The surface that this nanobody covers on its target, a bacterial phosphotransferase system protein, consists of a loop, the strand that follows it and parts of the neighbouring helices. Every structure and every statement about binding here comes from computational prediction, not measurement.

Target sequence: MKKINILVACGSGIATSTLAADEVKSVCQEYGIDNYQIIKSSMQELQSAAKEADVILTTSVYRGTLSKPYLSVSSFITGINEEKTRAKLGELLQEVTQSNNG

Starting nanobody: ELQLVESGGGLVQAGGSLTVSCAASGDTSRIQAMGWSRQAPGKERELVAEILNDGGTNYADTVKGRFTISRDNAKNTLYLQMNSLKPEDTAMYYCAAITEYRGWGVPHWGQGTQVTVSG

Backbone model:
Amino acid sequence: MKKINILVACGSGIATSTLAADEVKSVCQEYGIDNYQIIKSSMQELQSAAKEADVILTTSVYRGTLSKPYLSVSSFITGINEEKTRAKLGELLQEVTQSNNG
Amino acid sequence: ELQLVESGGGLVQAGGSLTVSCAASGDTSRIQAMGWSRQAPGKERELVAEILNDGGTNYADTVKGRFTISRDNAKNTLYLQMNSLKPEDTAMYYCAAITEYRGWGVPHWGQGTQVTVSG
């Protein structure tokens, strides 16, 4: 099983990066994703950091181009509608795991 | 299903100009950004230029002032005008599009068009 590199990119409010990373770990556990690493970066470093990642999570909305799939997880910071975001993240991680096996 | 087809690559002398194009077809309604990346032999693919749905553009520092990205929304066609070309610009140029899918930004790539700058 290949290791999945999960990038968590924080916007200007970077004090919450630990909370976002903890939620990601919880989702990985719930969805049976066992072999992963969480990489933290700033939004300014996003293009460079994305090269090492398999999936990119942003704590603010990002609408530009990236070489990897990405998802906003701002709800992990706000606490609003976290369950929907957890489900989206879980499905994304499963699809990334399946695609990397090809 | 989104399809991206690049064209317009070729051989050009240093200092010359070239325009590459990318035609998008199929499920284009969810495109939220498009861009060009390039990959030289033995190197990783790098972002060259992007254009967002609001018309905002960004360029790699190595091409600023020489390259211009544009999009014709009526034709779903992305362009990259490349001026003052250098041998270092030699690469396979890939069109990229980001679609929105179930809240995710999902990248799509074309097959690439080769640009070779001699001299």

Residues are numbered sequentially along each chain, not by an antibody scheme. At the start, the binder's Ala33 and Glu50 meet the target loop at Gly64 and Thr65, and its Gln32 hydrogen-bonds to target Tyr70. CDR3 supplies the rest, reaching from the loop across the strand to a helix.

Trial 1, G105I in CDR3, is predicted to destabilize the complex severely. Gly105 forms a backbone-to-backbone hydrogen bond with target Tyr70, whereas the isoleucine variant cannot be placed reliably. A side chain branched at its beta carbon may fit poorly so close to the strand. The starting design remains the current lead.

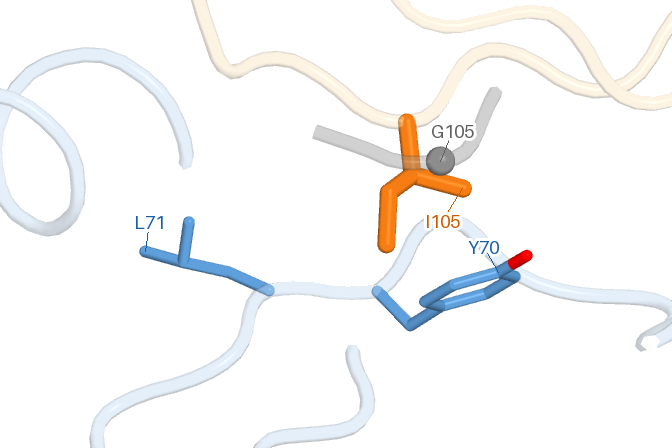
G105I laid onto the earlier design's pose, with the old side chain gray, the new one orange and target Tyr70 and Leu71 blue. Each close-up shows one of several predicted models, with close polar atoms joined by dashes; only those that persist from model to model count as bonds in the text.

Trial 2, G56T in CDR2, is predicted to stabilize the complex and becomes the current lead. Neither residue keeps a lasting contact with the target, so the contacts do not explain the gain.

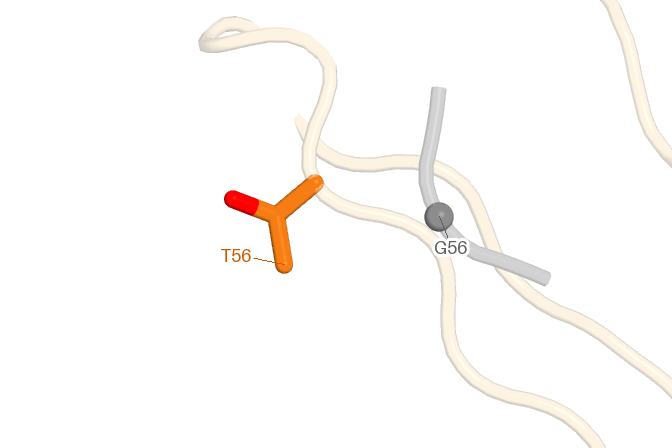
G56T, with no target residue near enough to draw.

Trial 3 combines Y101H and G105R in CDR3, with predicted stabilization, and both are carried forward. Position 101 has no steady partner before or after. Arg105 keeps the backbone bond to target Tyr70 and also lies against that residue, as a long side chain can. Binder Trp104 shifts from target Glu91 toward Val55, Leu57 and Pro69, while binder Gln32 loses its hydrogen bond and Ala33 its packing. The new packing may help, but neither mutation is isolated.

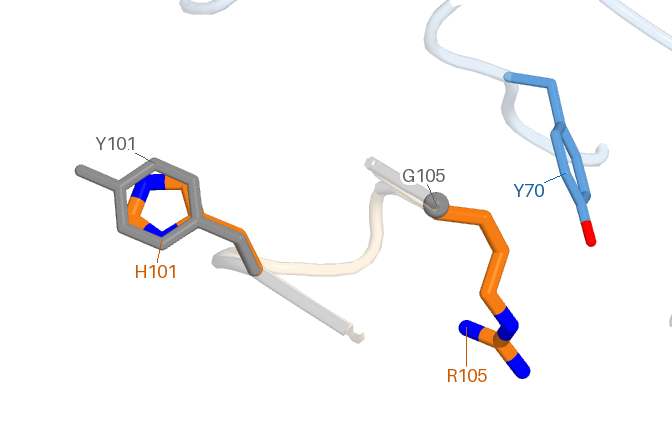
Y101H and G105R, with target Tyr70.

In trial 4, R102K and R105T are predicted to destabilize the complex greatly. Arg102 only grazes target Lys88, whereas Lys102 forms salt bridges with target Glu91 and Glu95, and binder Trp104 moves toward those glutamates. Thr105 retains the contacts with target Tyr70. These contacts do not account for the loss, though threonine shares isoleucine's beta branch.

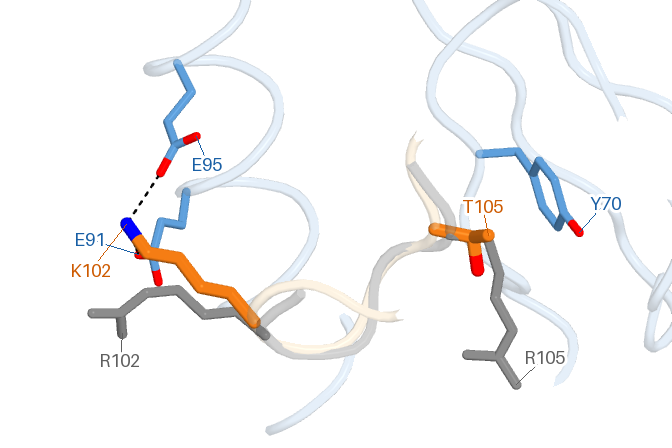
R102K and R105T, with target Tyr70, Glu91 and Glu95.

Trial 5 pairs I98T with R105G, and the prediction is a less stable complex. In CDR3, Ile98 spans target Thr65 and Tyr70, but the smaller threonine rests only on Tyr70. Gly105 keeps its backbone bond but gives up the packing on that tyrosine. Either loss could contribute.

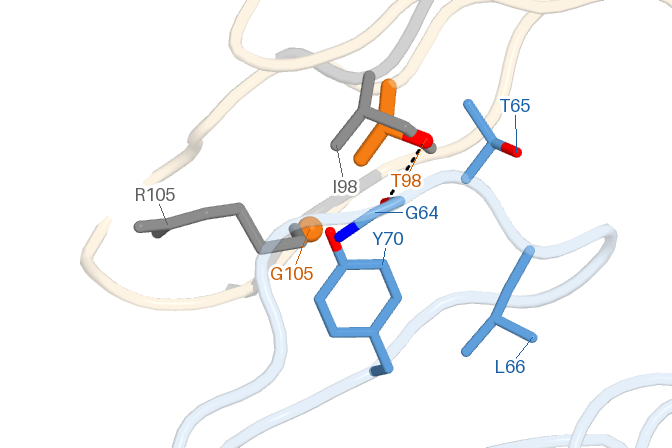
I98T and R105G, with target Gly64, Thr65, Leu66 and Tyr70.

Trial 6, P107M in CDR3, is predicted to be strongly destabilizing. Pro107 nestles against target Ser67, Lys68 and Pro69, and with methionine no dependable bound arrangement emerges. Proline's compact ring probably both fits this spot and restrains CDR3.

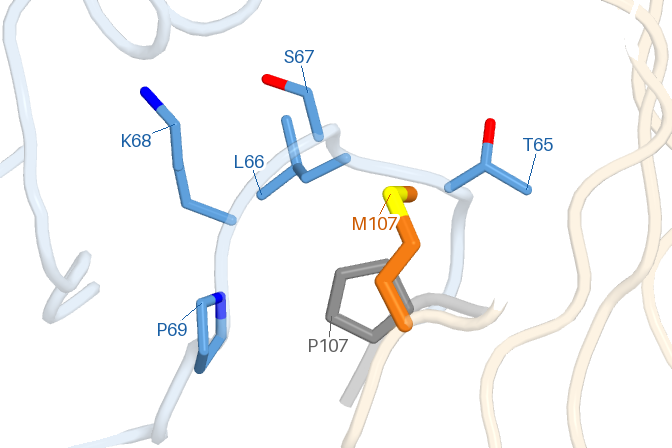
P107M laid onto the earlier design's pose, with target Thr65 through Pro69.

Trial 7 changes CDR1 with A33L and M34H, which are predicted to destabilize the complex sharply. Ala33 lightly brushes target Arg63, Gly64 and Thr65, and Met34 just reaches that threonine. The variant's placement is uncertain. Leucine might crowd the target loop, or histidine might disturb the nanobody at a usually buried position.

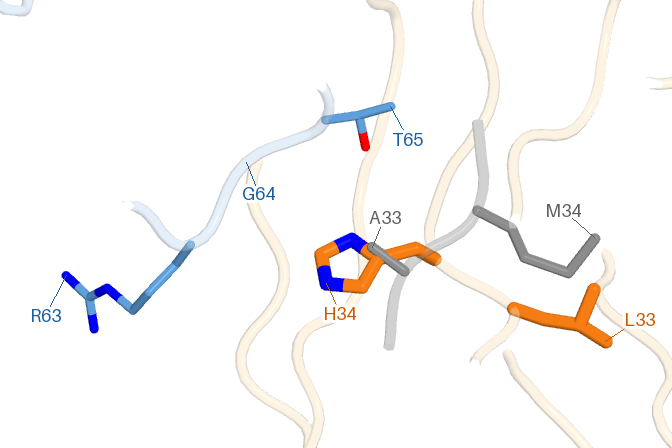
A33L and M34H, with target Arg63, Gly64 and Thr65.

For trial 8, W104M in CDR3, a large destabilization is predicted. Trp104 lies against target Val55, Leu57, Pro69, Tyr70, Leu71, Leu89 and Leu92, and hydrogen-bonds to the backbone of Lys88. Methionine keeps only Val55, Pro69 and Leu92. Hydrophobicity alone seems insufficient, as this patch appears to need the broad indole ring.

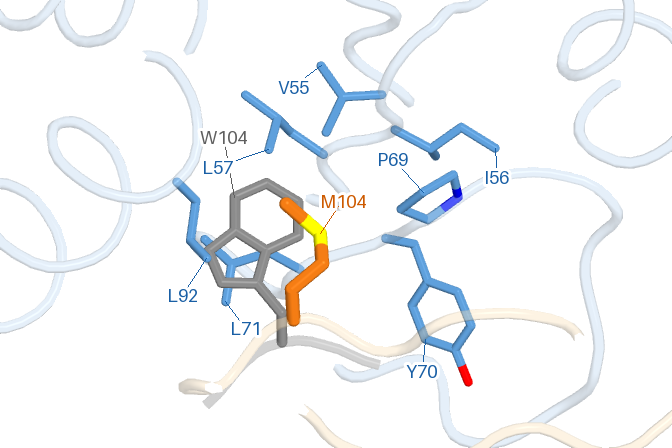
W104M, with target residues including Val55, Leu57, Pro69, Leu71 and Leu92.

Trial 9, R105V, is predicted to destabilize the complex severely. Arginine bonds to and rests on target Tyr70, while the valine variant finds no convincing position on the target. Valine, like isoleucine and threonine, is beta-branched, which strengthens the inference that bulk next to the backbone is unwelcome here.

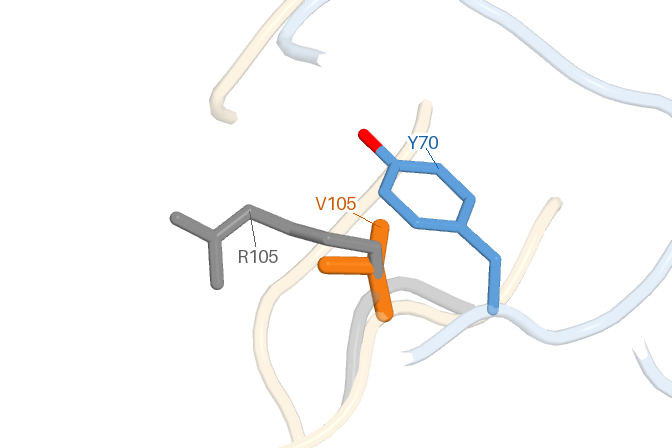
R105V, with target Tyr70.

In trial 10, R102W and R105M leave predicted stability about unchanged, so the current lead stays. Trp102 trades arginine's glancing contact with target Lys88 for packing against Glu91. Met105 reproduces arginine's contacts with target Tyr70, suggesting that a positive charge is not essential there.

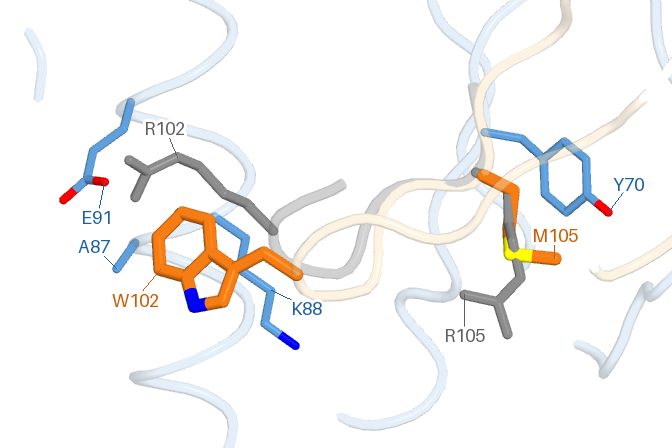
R102W and R105M, with target Tyr70, Ala87, Lys88 and Glu91.

Trial 11, D54W in CDR2 with R105Y, makes little difference to predicted stability and is not kept. Asp54's salt bridge to target Arg63 gives way to tryptophan packing on the same arginine, perhaps an even exchange. Tyr105 preserves the bond and packing with target Tyr70, so a large ring appears to fit. Binder Trp104 shifts toward target Glu91 and Glu95.

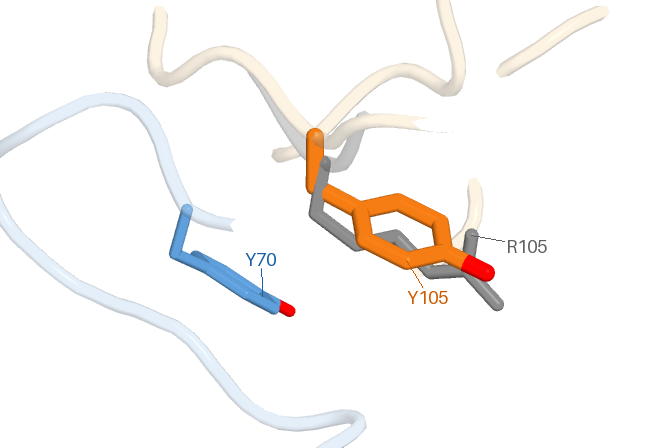
R105Y, with target Tyr70.

Trial 12 introduces E100D and R102K in CDR3, which are predicted to stabilize the complex and join the current lead. Position 100 makes no persistent contact in either form. Where Arg102 merely skimmed target Lys88, Lys102 lies along target Glu91 and forms salt bridges to Glu91 and Glu95. Binder His101 gains a hydrogen bond to target Glu95, and binder Trp104 leaves target Val55, Leu57 and Pro69 for the glutamates. Charge pairing plausibly helps, although the mutations are not separated. Since trial 4 also contains R102K, Thr105 becomes the likelier cause of that loss.

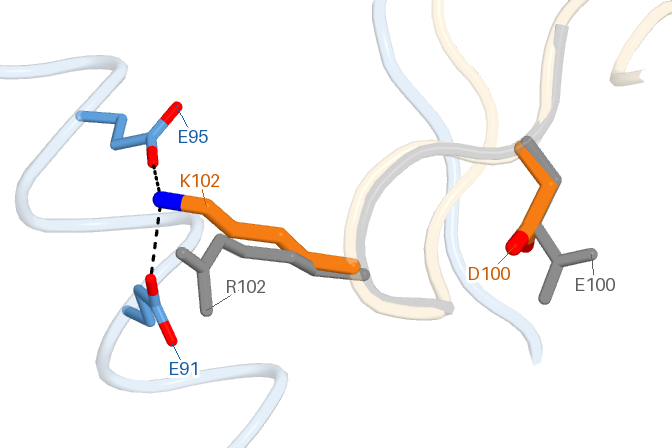
E100D and R102K, with target Glu91 and Glu95.

With I98N and W104Q, trial 13 is predicted to destabilize the complex greatly. Ile98 had covered target Thr65 and Tyr70, and Trp104 had covered target Leu71, Glu91, Leu92 and Glu95. The variant has no reliable binding geometry, probably because polar amides replace these hydrophobic surfaces poorly.

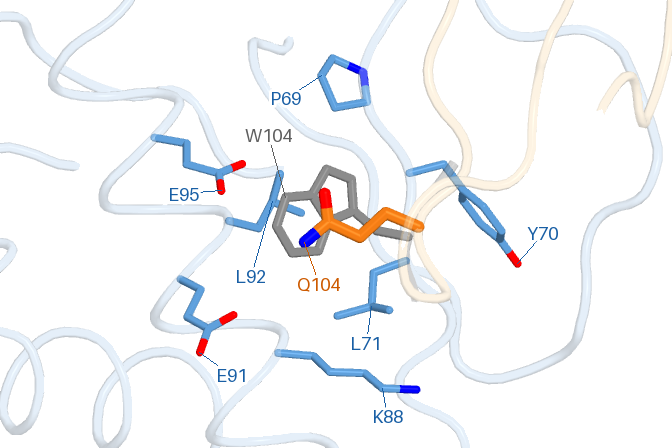
W104Q, with target Pro69 through Leu71, Lys88, Glu91, Leu92 and Glu95.

Trial 14, M34Q with W104N, gives a far less stable predicted complex. Met34's contact with target Thr65 is faint, while Trp104's with the strand and helix is extensive, and the variant cannot be positioned with confidence. Trial 8 suggests that losing tryptophan could suffice, but M34Q may contribute.

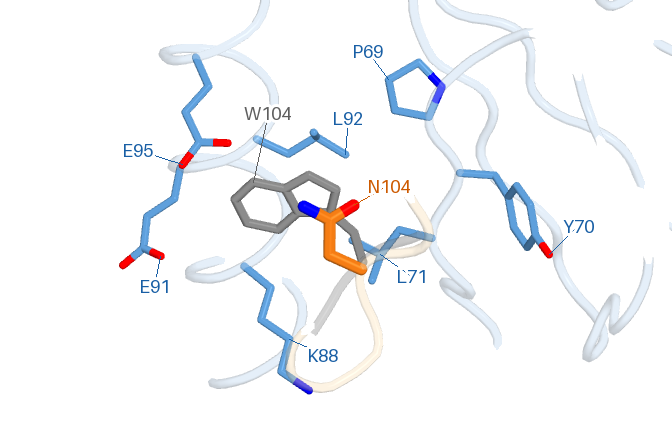
W104N, with target Pro69 through Leu71, Lys88, Glu91, Leu92 and Glu95.

In trial 15, I98T and K102R are predicted to destabilize the complex heavily. Thr98 loses isoleucine's packing on target Thr65 and Tyr70 and only skims the loop. Arg102 keeps the salt bridges to target Glu91 and Glu95, but not lysine's packing on Glu91. Charge pairing apparently cannot make up for the looser fit at one or both positions.

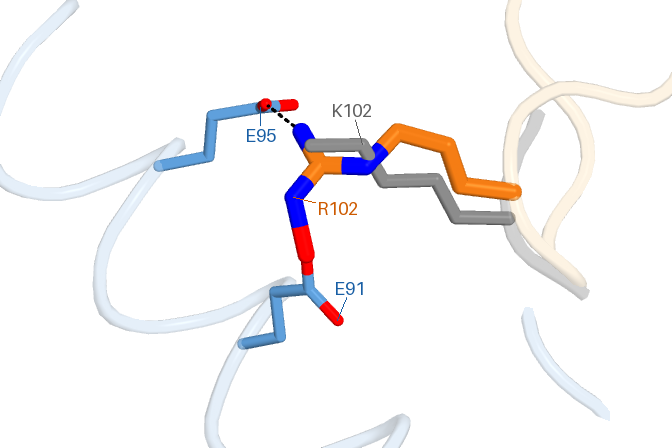
K102R, with target Glu91 and Glu95.

Trial 16 brings I98Q and V106I to CDR3, and destabilization is predicted. Gln98 touches target Thr65 and Leu66 and hydrogen-bonds to the latter's backbone, but loses target Tyr70. Ile106 sits more closely on target Pro69 than valine does, and binder Arg105 gains a bond to the backbone of target Tyr62. Losing hydrophobic contact at position 98 may outweigh these additions, though V106I could share the blame.

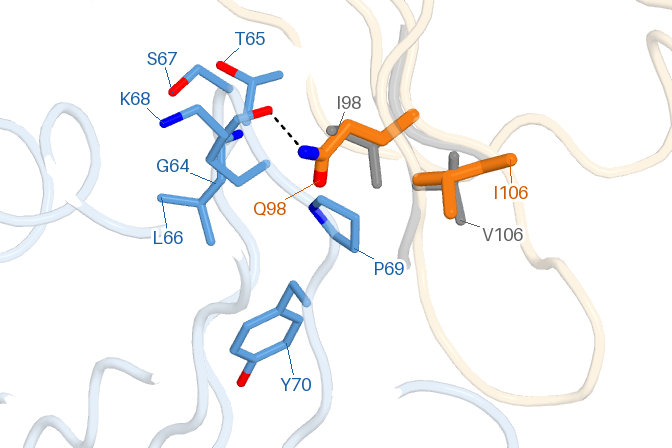
I98Q and V106I, with target Gly64 through Tyr70.

Trial 17, A33Q with R105F, is predicted to destabilize the complex strongly. Gln33 keeps alanine's contact with target Gly64 and adds a hydrogen bond to its backbone. Phe105 retains the contacts with target Tyr70, and binder Leu47 gains one with target Thr65. The contacts leave this result unexplained. Because the similar tyrosine is tolerated at position 105 in trial 11, enlarging Ala33 is the more likely cause.

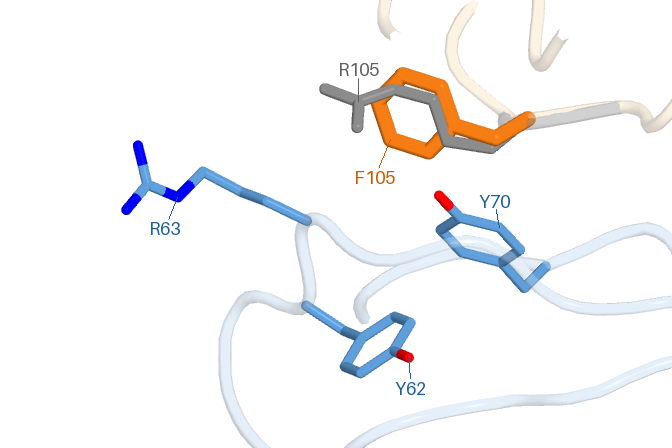
R105F, with target Tyr62, Arg63 and Tyr70.

The best design overall comes from trial 12 and carries G56T, E100D, Y101H, R102K and G105R. It is predicted to form a far more stable complex than the starting nanobody, with moderate confidence in the modelled interface.

Final sequence: ELQLVESGGGLVQAGGSLTVSCAASGDTSRIQAMGWSRQAPGKERELVAEILNDGTTNYADTVKGRFTISRDNAKNTLYLQMNSLKPEDTAMYYCAAITDHKGWRVPHWGQGTQVTVSG

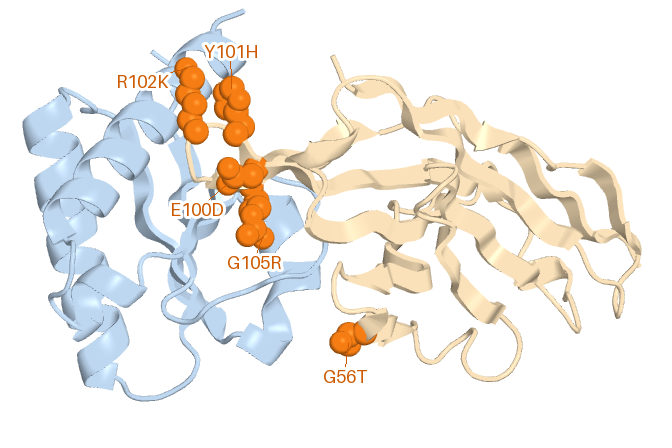
The whole final complex, with the target pale blue, the binder pale orange and side chains that differ from the start as orange spheres.

Against this target, the predictions favor an interface carried by the binder's CDR3: tryptophan at 104 across the strand and helix, hydrophobic isoleucine at 98 spanning target Thr65 and Tyr70, and proline at 107 against the loop. Binder position 105 should keep its backbone bond to target Tyr70, and arginine, methionine and tyrosine all appear compatible. Lysine at 102, accompanied by Asp100 and His101, suits target Glu91 and Glu95, and threonine at 56 helps for reasons the contacts do not reveal. Around this core, binder Glu50 hydrogen-bonds to target Thr65, while binder Asp54 and Glu44 pair with target Arg63 and Lys51, respectively.

The predictions argue against beta-branched residues at binder position 105 and against giving up Trp104 or Pro107. They also disfavor polar residues at 98, larger ones at 33 and replacements for Met34, though that evidence comes only from paired mutations.